A tyrosine sat in a loop of our target, just where two of the binder's helices came to meet it. That target was 2-amino-4-hydroxy-6-hydroxymethyldihydropteridine diphosphokinase from Vibrio, an enzyme of folate synthesis, and its partner was a 75-residue minibinder.

The target sequence: MTKVYIGVGSNIEPRKHIELAIGALHEIGQNIRLSTIYECPAVGFDGDAFYNLVVEMETSQSLEEFVHQLRDIELQWGRERDCEKLQSRTVDLDIILFGQQVSKQSPELPRSDIYKYGFVIEPLRELCAELRVPNDGRTIDQIWSELSYPEHLSEIKLWFNHPSN

The starting binder: SHEEFLGRVFREGDADAADRVRAYVEERGIRLSPERRARFERLLENVREDYQRGGPSSMAIRYARSYLLQLLASQ

Computed backbone of the complex, before any changes:
Amino acid sequence: MTKVYIGVGSNIEPRKHIELAIGALHEIGQNIRLSTIYECPAVGFDGDAFYNLVVEMETSQSLEEFVHQLRDIELQWGRERDCEKLQSRTVDLDIILFGQQVSKQSPELPRSDIYKYGFVIEPLRELCAELRVPNDGRTIDQIWSELSYPEHLSEIKLWFNHPSN
Amino acid sequence: SHEEFLGRVFREGDADAADRVRAYVEERGIRLSPERRARFERLLENVREDYQRGGPSSMAIRYARSYLLQLLASQ
Repeated sequence: MTKVYIGVGSNIEPRKHIELAIGALHEIGQNIRLSTIYECPAVGFDGDAFYNLVVEMETSQSLEEFVHQLRDIELQWGRERDCEKLQSRTVDLDIILFGQQVSKQSPELPRSDIYKYGFVIEPLRELCAELRVPNDGRTIDQIWSELSYPEHLSEIKLWFNHPSN
Repeated sequence: SHEEFLGRVFREGDADAADRVRAYVEERGIRLSPERRARFERLLENVREDYQRGGPSSMAIRYARSYLLQLLASQ
């Protein structure tokens, strides 16, 4: 079993699509833990406010297989437009960490977003503050403390029930 | 129009996206406070680095477009 950290985000009916995405993740892995869900208000784009969280889970799949599983979930919830040529994702599922694997691309692991975006590292830190980042040596908490992040994050109270495992 | 511009830049997305946004701000005489300017430049550098490393994540793109639009619209 490999412990995985996944960024989950949506700005199209985000309450609906995040709940659906979490349900789908329970179907492909075990020991699901959720961070706090955060909000970034939408301004002038198609869609609602942007909601995001990090999910910790365990999988017996390889990285390649797991990437395909996440892609399938994203495609399942594509936006309905009555035109089969226009399909947009309503939820994003981005792998942040896959055990201790290091990869330069497709996907990049550890995901460099850890060093750049508060909306990634804050929820990640809630789940695994003491985890040492592969190919870095610092813990998530150390990285958070040493770097400056531009975001101001608003917390959202969880609105749905989900299985613990 | 900020919204239309930002949508196009990130849809066409490559390593010059950050430069295009910076040029857009300069050409239109958009003034940012020192704090807003620092946040703007930091985000643009993150975007540049992301494109050099194979492109930003979908979440990073959605965040960057929203944040930049809010930043530019609130002046």

Every structure here was computed, and every verdict on binding came from a calculated interface score, with nothing measured.

Our tyrosine was Tyr117. The binder's third helix met it and neighbouring Lys116 through Asn46 and Asp50, while the fourth helix laid Ala60 and Tyr63 against it. Each mutant was built from, and compared with, the best design so far, which I'll call the incumbent.

## Mutant 1: N46W

We began on the third helix with N46W, which was far inferior by the score. The binder's asparagine had rested against target Lys116 and Tyr117. Tryptophan may have been too bulky there, but the mutant could not be placed reliably, so that remained a guess.

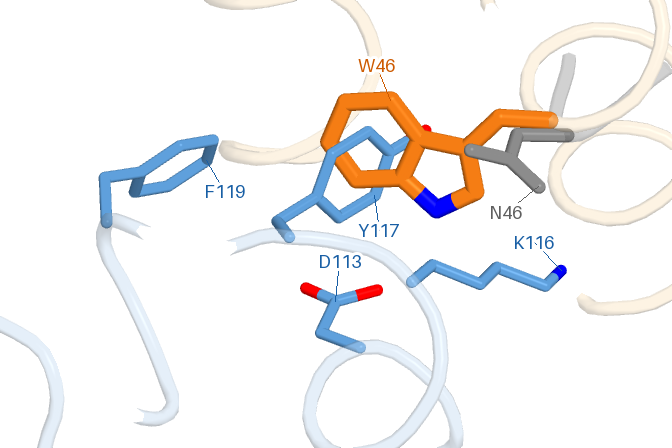
N46W laid onto the earlier pose, with the old side chain gray, the new one orange, and target Asp113, Lys116, Tyr117 and Phe119 blue. These views use one predicted model apiece and draw its polar contacts as dashes; some don't hold up in repeat predictions, and the text doesn't count them.

## Mutant 2: N46Y

N46Y was also far inferior. Tyrosine offered a polar hydroxyl, yet no trustworthy arrangement emerged. Two aromatic rings with the same result suggested limited room beside target Lys116 and Tyr117.

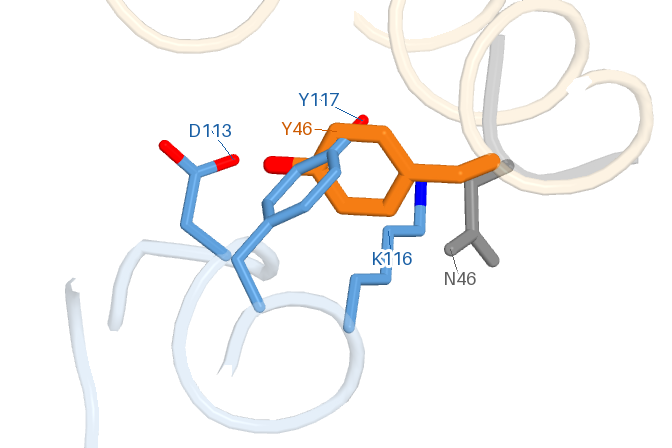
N46Y laid onto the earlier pose, beside target Asp113, Lys116 and Tyr117.

## Mutant 3: N46W and S58Q

Pairing N46W with S58Q gave an inferior score. On the binder's fourth helix, Ser58 had hydrogen-bonded to target Arg89 and touched Asp92. The loss was smaller than with tryptophan alone, but the geometry was too uncertain to show why.

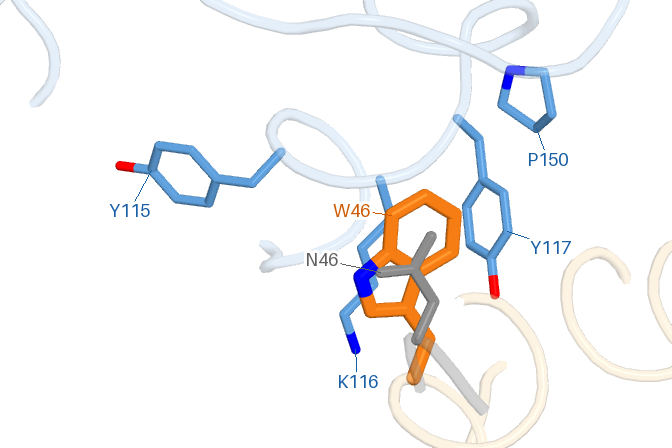
N46W with target Tyr115, Lys116, Tyr117 and Pro150.

## Mutant 4: D50L

By the score, D50L was far inferior. Binder Asp50 had sat near a like charge, target Asp113, but it had also formed a salt bridge with Lys116 and a hydrogen bond with Tyr117. A leucine side chain could supply neither, which probably outweighed any relief from repulsion. Its own placement was unresolved.

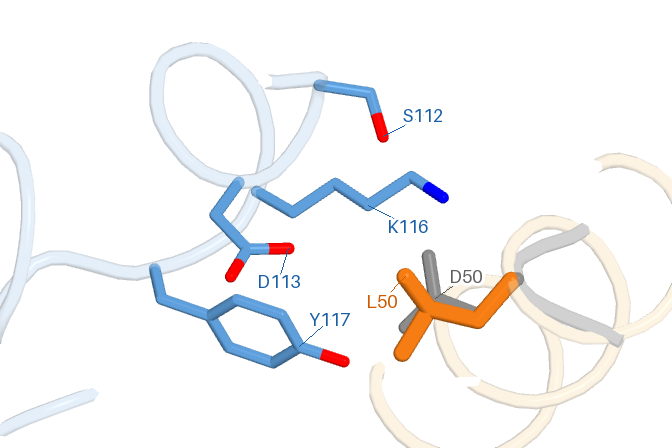
D50L laid onto the earlier pose, near target Ser112, Asp113, Lys116 and Tyr117.

## Mutant 5: N46D and M59R

N46D with M59R came out inferior. On the fourth helix, binder Met59 had nestled among target Gly7, Val8, Asn52, Asp92 and Phe119. Both mutations put a charge at a neutral position, and without a dependable model of the complex, neither could be singled out.

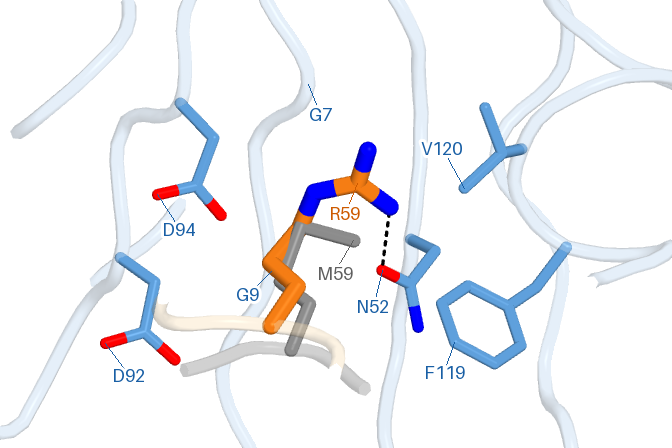
M59R among target Gly7, Gly9, Asn52, Asp92, Asp94 and Phe119.

## Mutant 6: N46W and D50E

Next came N46W with D50E, far inferior by the score. Glutamate kept the charge that had paired with target Lys116, but the binder found no convincing seat. Tryptophan alone had fared similarly, so we learned little about the longer acid.

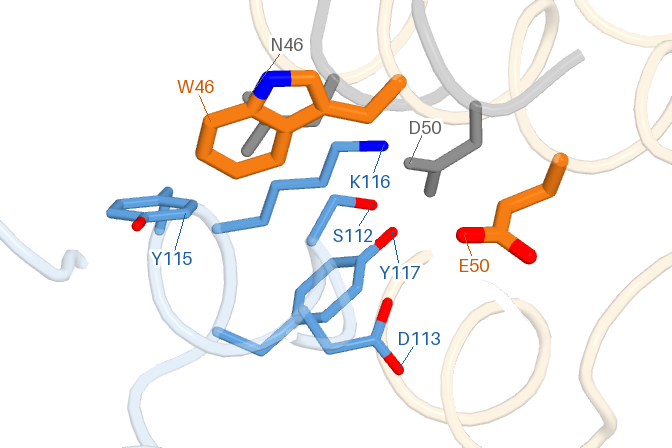
D50E and N46W beside target Asp113, Tyr115, Lys116 and Tyr117.

## Mutant 7: M59N

M59N was far superior by the score and became the incumbent. Where methionine had offered only packing, asparagine hydrogen-bonded to the target backbone at Gly7, Gly9 and Asp92, bonded to Asp94, and lay against Phe50 and Phe119. Binder Arg62 gave up some packing on target Asp92.

Think about what lined this pocket: backbone groups and acids as well as rings. A short, neutral amide plausibly satisfied polar partners that methionine had merely covered.

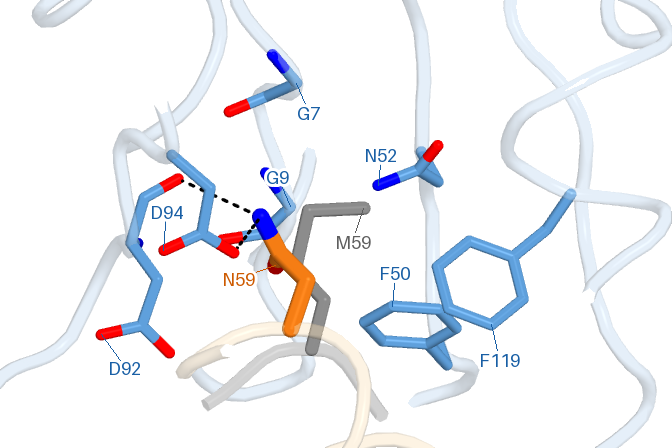
M59N among target Gly7, Gly9, Phe50, Asn52, Asp92, Asp94 and Phe119.

## Mutant 8: R39E

A charge reversal on the third helix, R39E, scored about level with the incumbent and was not kept. Both side chains touched target Pro150, and glutamate traded a hydrogen bond to that residue's backbone for one to His152. It looked like an even exchange.

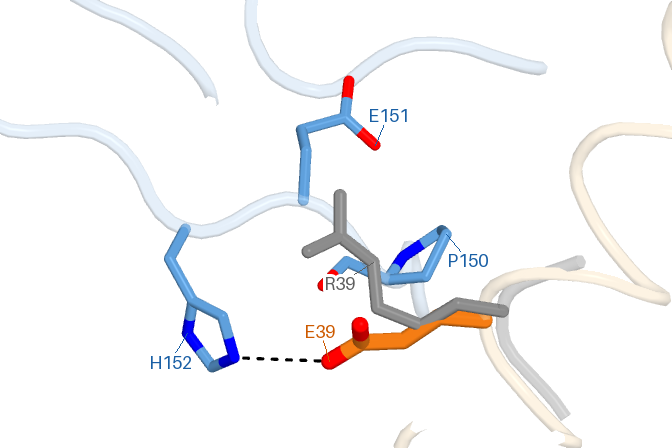
R39E beside target Pro150, Glu151 and His152.

## Mutant 9: S58K

With S58K the score was superior, and the mutation joined M59N in the incumbent. Serine's hydrogen bond to target Arg89 went, but lysine reached Glu74 for a salt bridge and lay along Asp92 and Asp94. Those acidic neighbours apparently more than repaid the cost of a positive charge near Arg89.

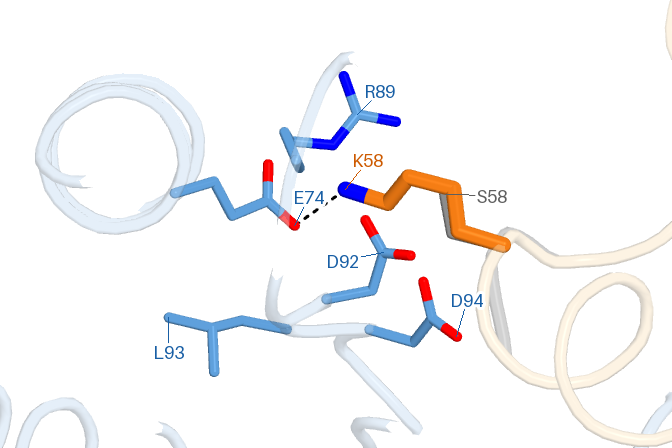
S58K with target Glu74, Arg89, Asp92 and Asp94.

## Mutant 10: R62L

One turn along the fourth helix, R62L proved inferior. Arginine had hydrogen-bonded to target Asn11 and the Arg89 backbone, and paired with Asp92. Leucine only leaned on Asn11 and Phe50. The binder shifted, its Lys58 exchanging target Glu74 for Asp92 and its Ser57 leaving target Arg111 and Asp113. In this setting, the new contacts seemingly fell short of the lost ones.

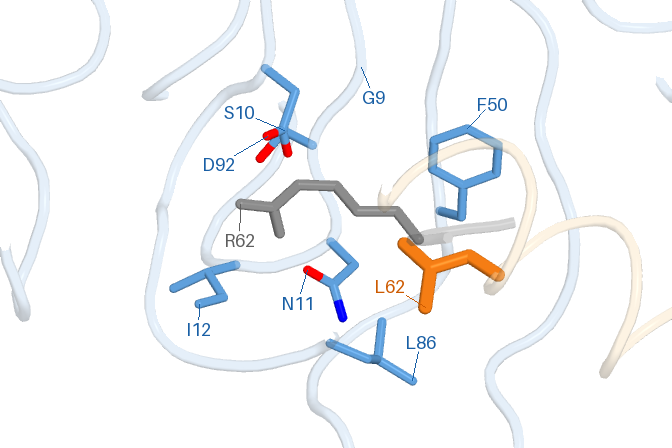
R62L near target Asn11, Phe50 and Asp92.

## Mutant 11: R62P

R62P likewise gave an inferior score. Of arginine's partners, proline retained only target Phe50, and it may also have strained the helix. As the binder moved, its Arg53 gained a salt bridge to target Asp113, while its Asn46 lost contacts with target Lys116 and Tyr117.

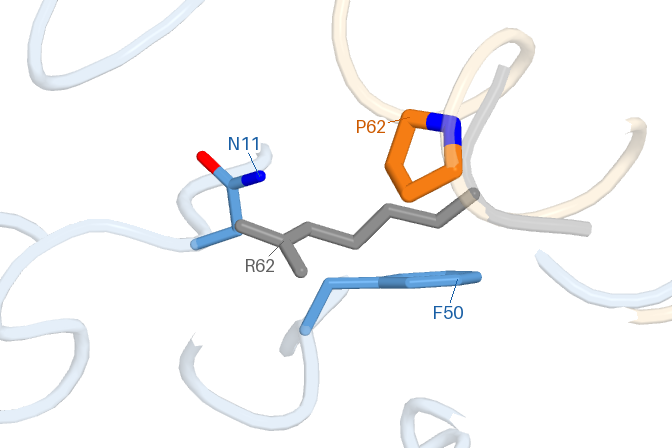
R62P with target Asn11 and Phe50, the old binder laid onto the new pose.

## Mutant 12: R42Q and N59T

Together, R42Q and N59T were far inferior. Binder Arg42 had bonded to the backbone of target Ser148 and touched Pro150, whereas glutamine just grazed Tyr149. Threonine still met target Phe50 and Phe119 but made none of asparagine's hydrogen bonds. Either loss could have mattered.

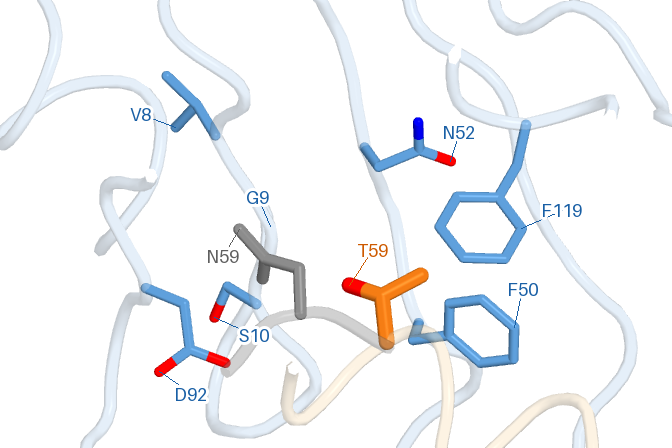
N59T among target Gly9, Phe50, Asn52, Asp92 and Phe119.

## Mutant 13: E35Y and Y63M

The score for E35Y with Y63M was far inferior. Binder position 35 lost its hydrogen bond to target His152 and found no lasting replacement. Methionine at 63 kept the target's Phe50, Tyr117 and Phe119 but missed Cys40 and Glu151, and binder Asn59 lost its bonds to target Gly7 and Gly9. A ring may have filled this space better, though the mutations were not separated.

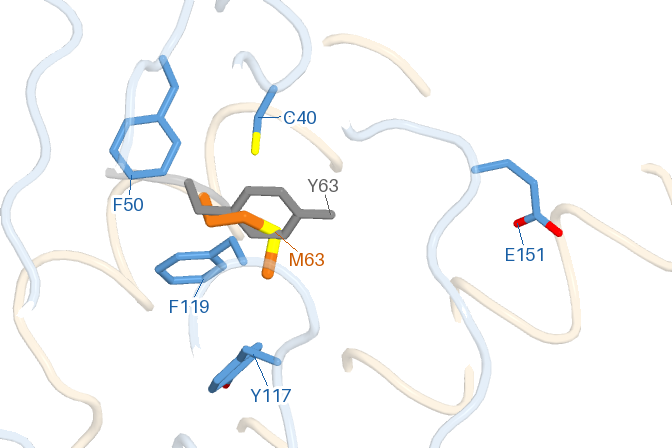
Y63M with target Cys40, Phe50, Tyr117, Phe119 and Glu151.

## Mutant 14: E49Y

Back on the third helix, E49Y was inferior by the score. Glutamate had formed a salt bridge with target Lys116, and tyrosine simply rested against it. That lysine appeared to prefer an opposite charge to a ring.

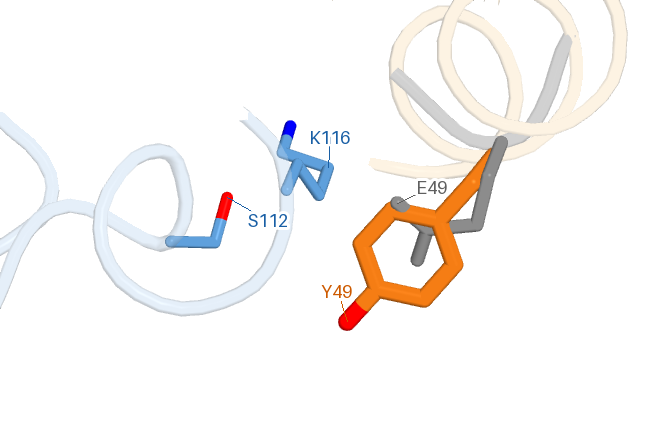
E49Y beside target Ser112 and Lys116.

## Mutant 15: N59R and Y63F

N59R with Y63F turned out far inferior. Arginine bonded to target Asn52 and paired with Asp94, but asparagine's bonds to the target backbone vanished. Phenylalanine kept most of tyrosine's neighbours, exchanging target Phe50 for Pro150. Arginine may have been too long for its pocket, although this pair alone could not establish that.

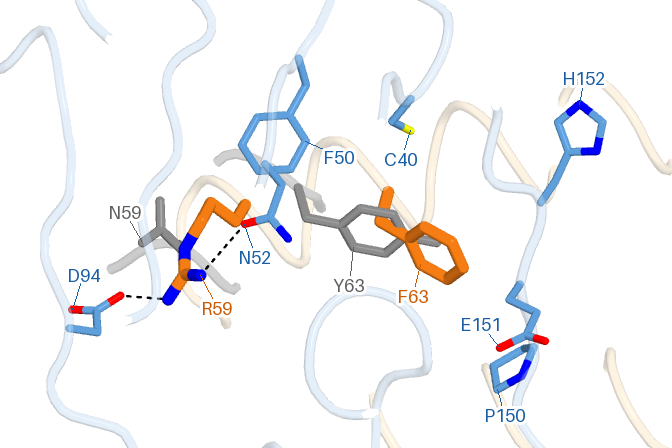
N59R and Y63F with target Cys40, Phe50, Asn52, Asp94, Pro150 and Glu151.

## Mutant 16: R65S

R65S, on the fourth helix, scored as inferior. Arginine had held no steady target contact and serine touched target Val43, so the local contacts did not explain it. The binder shifted, however, and its Ser57 and Lys58 lost their links to target Asp113 and Glu74 respectively, which may have contributed.

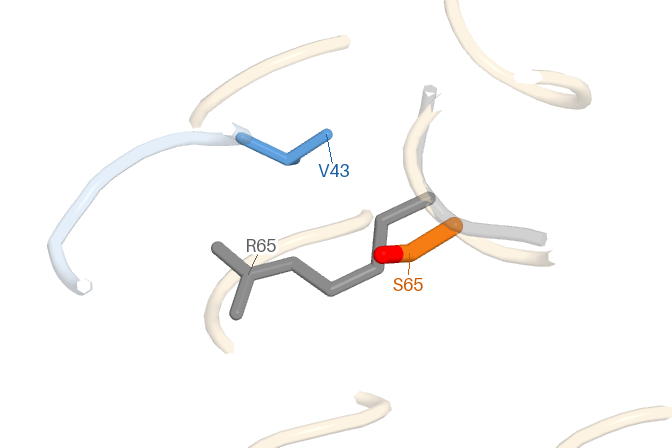
R65S near target Val43, the old binder laid onto the new pose.

## Mutant 17: R62L and Y63F

R62L with Y63F was superior by the score, and both mutations entered the incumbent. Leucine replaced arginine's polar bonds with packing against target Asn11, Asp48 and Phe50. Phenylalanine kept all of tyrosine's neighbours and added target Pro150. The binder resettled, gaining hydrogen bonds from its Glu3 and Arg42 to the target backbone at Phe45 and Tyr115, and from its Lys58 to target Asn11, while its Asn46 lost some contacts.

Remember that R62L alone had been inferior in this same background. Removing the neighbouring hydroxyl reversed that verdict, perhaps by allowing a position that suited leucine. Y63F was never tested alone.

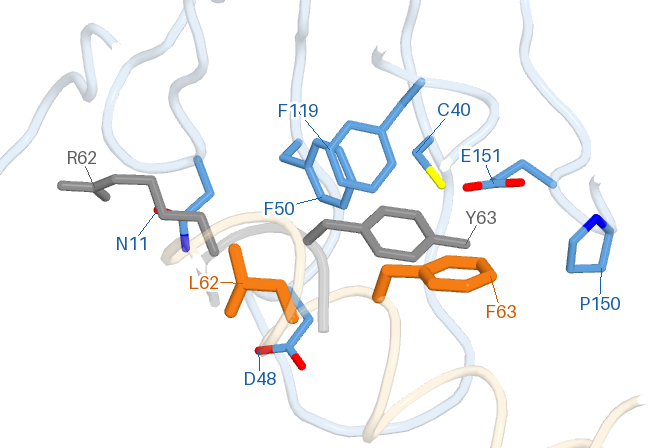
Y63F and R62L with target Asn11, Cys40, Asp48, Phe50, Phe119 and Pro150.

## Mutant 18: N59R and R65A

Combining N59R with R65A left the score far inferior. In the resettled incumbent, binder Asn59 had bonded to target Asn52. Arginine kept that bond and added a salt bridge to Asp94. Binder Arg65 had by then engaged target Phe45 and Asp48, whereas alanine touched only Val43. The binder moved again, and either crowding at 59 or the lost salt bridge at 65 could have been responsible.

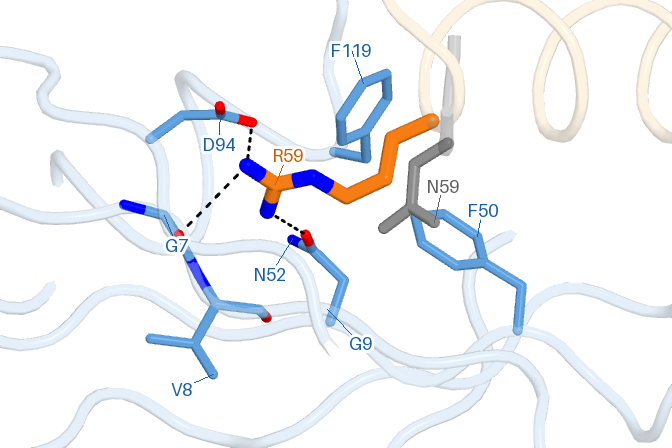
N59R among target Gly7, Phe50, Asn52, Asp94 and Phe119.

## Mutant 19: A60V and F63R

A60V with F63R was inferior by the score. Valine kept alanine's contact with target Tyr117 and added Phe119. Arginine bonded to the backbone of target Glu39 but lost Tyr117, Pro150 and Glu151, and the binder shifted. A flexible charge probably suited this aromatic patch less than a ring did, though valine's share was unknown.

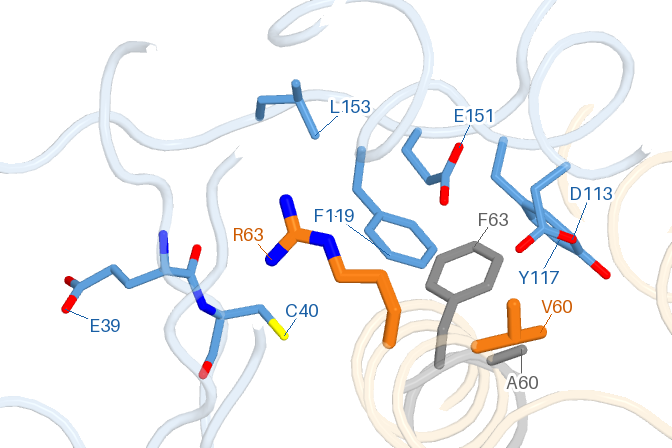
F63R and A60V with target Glu39, Cys40, Tyr117, Phe119 and Glu151.

## The design and its site

The best design overall was mutant 17, carrying S58K, M59N, R62L and Y63F. It was far superior to the start by the score, and its interface was predicted with confidence.

Its sequence: SHEEFLGRVFREGDADAADRVRAYVEERGIRLSPERRARFERLLENVREDYQRGGPSKNAILFARSYLLQLLASQ

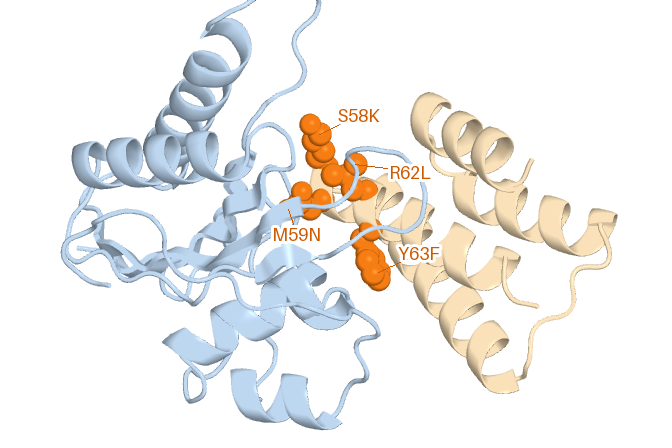
The whole final complex, with the target pale blue, the binder pale orange, and side chains that differ from the start as orange spheres.

So what did this target want? On the binder's fourth helix, the predictions favored above all a compact amide at 59, which ended up against target Phe50 and Phe119 and bonded to Asn52. They favored lysine at 58, finally bonded to target Asn11 and the Arg89 backbone. They also favored a ring at 63 among the target's aromatic residues, with leucine at 62 helping only when that ring was phenylalanine. Arginine was best retained at 65, near target Asp48.

On the third helix, the predictions favored a small asparagine at 46 and acids at 49 and 50, gathered around target Lys116 and our opening tyrosine, while position 39 accepted either charge. They disfavored bulky rings at 46, removing either acid, and proline at 62. Every mutant with arginine or threonine at 59, or without a ring at 63, was also inferior by the score, although each of those carried a second mutation.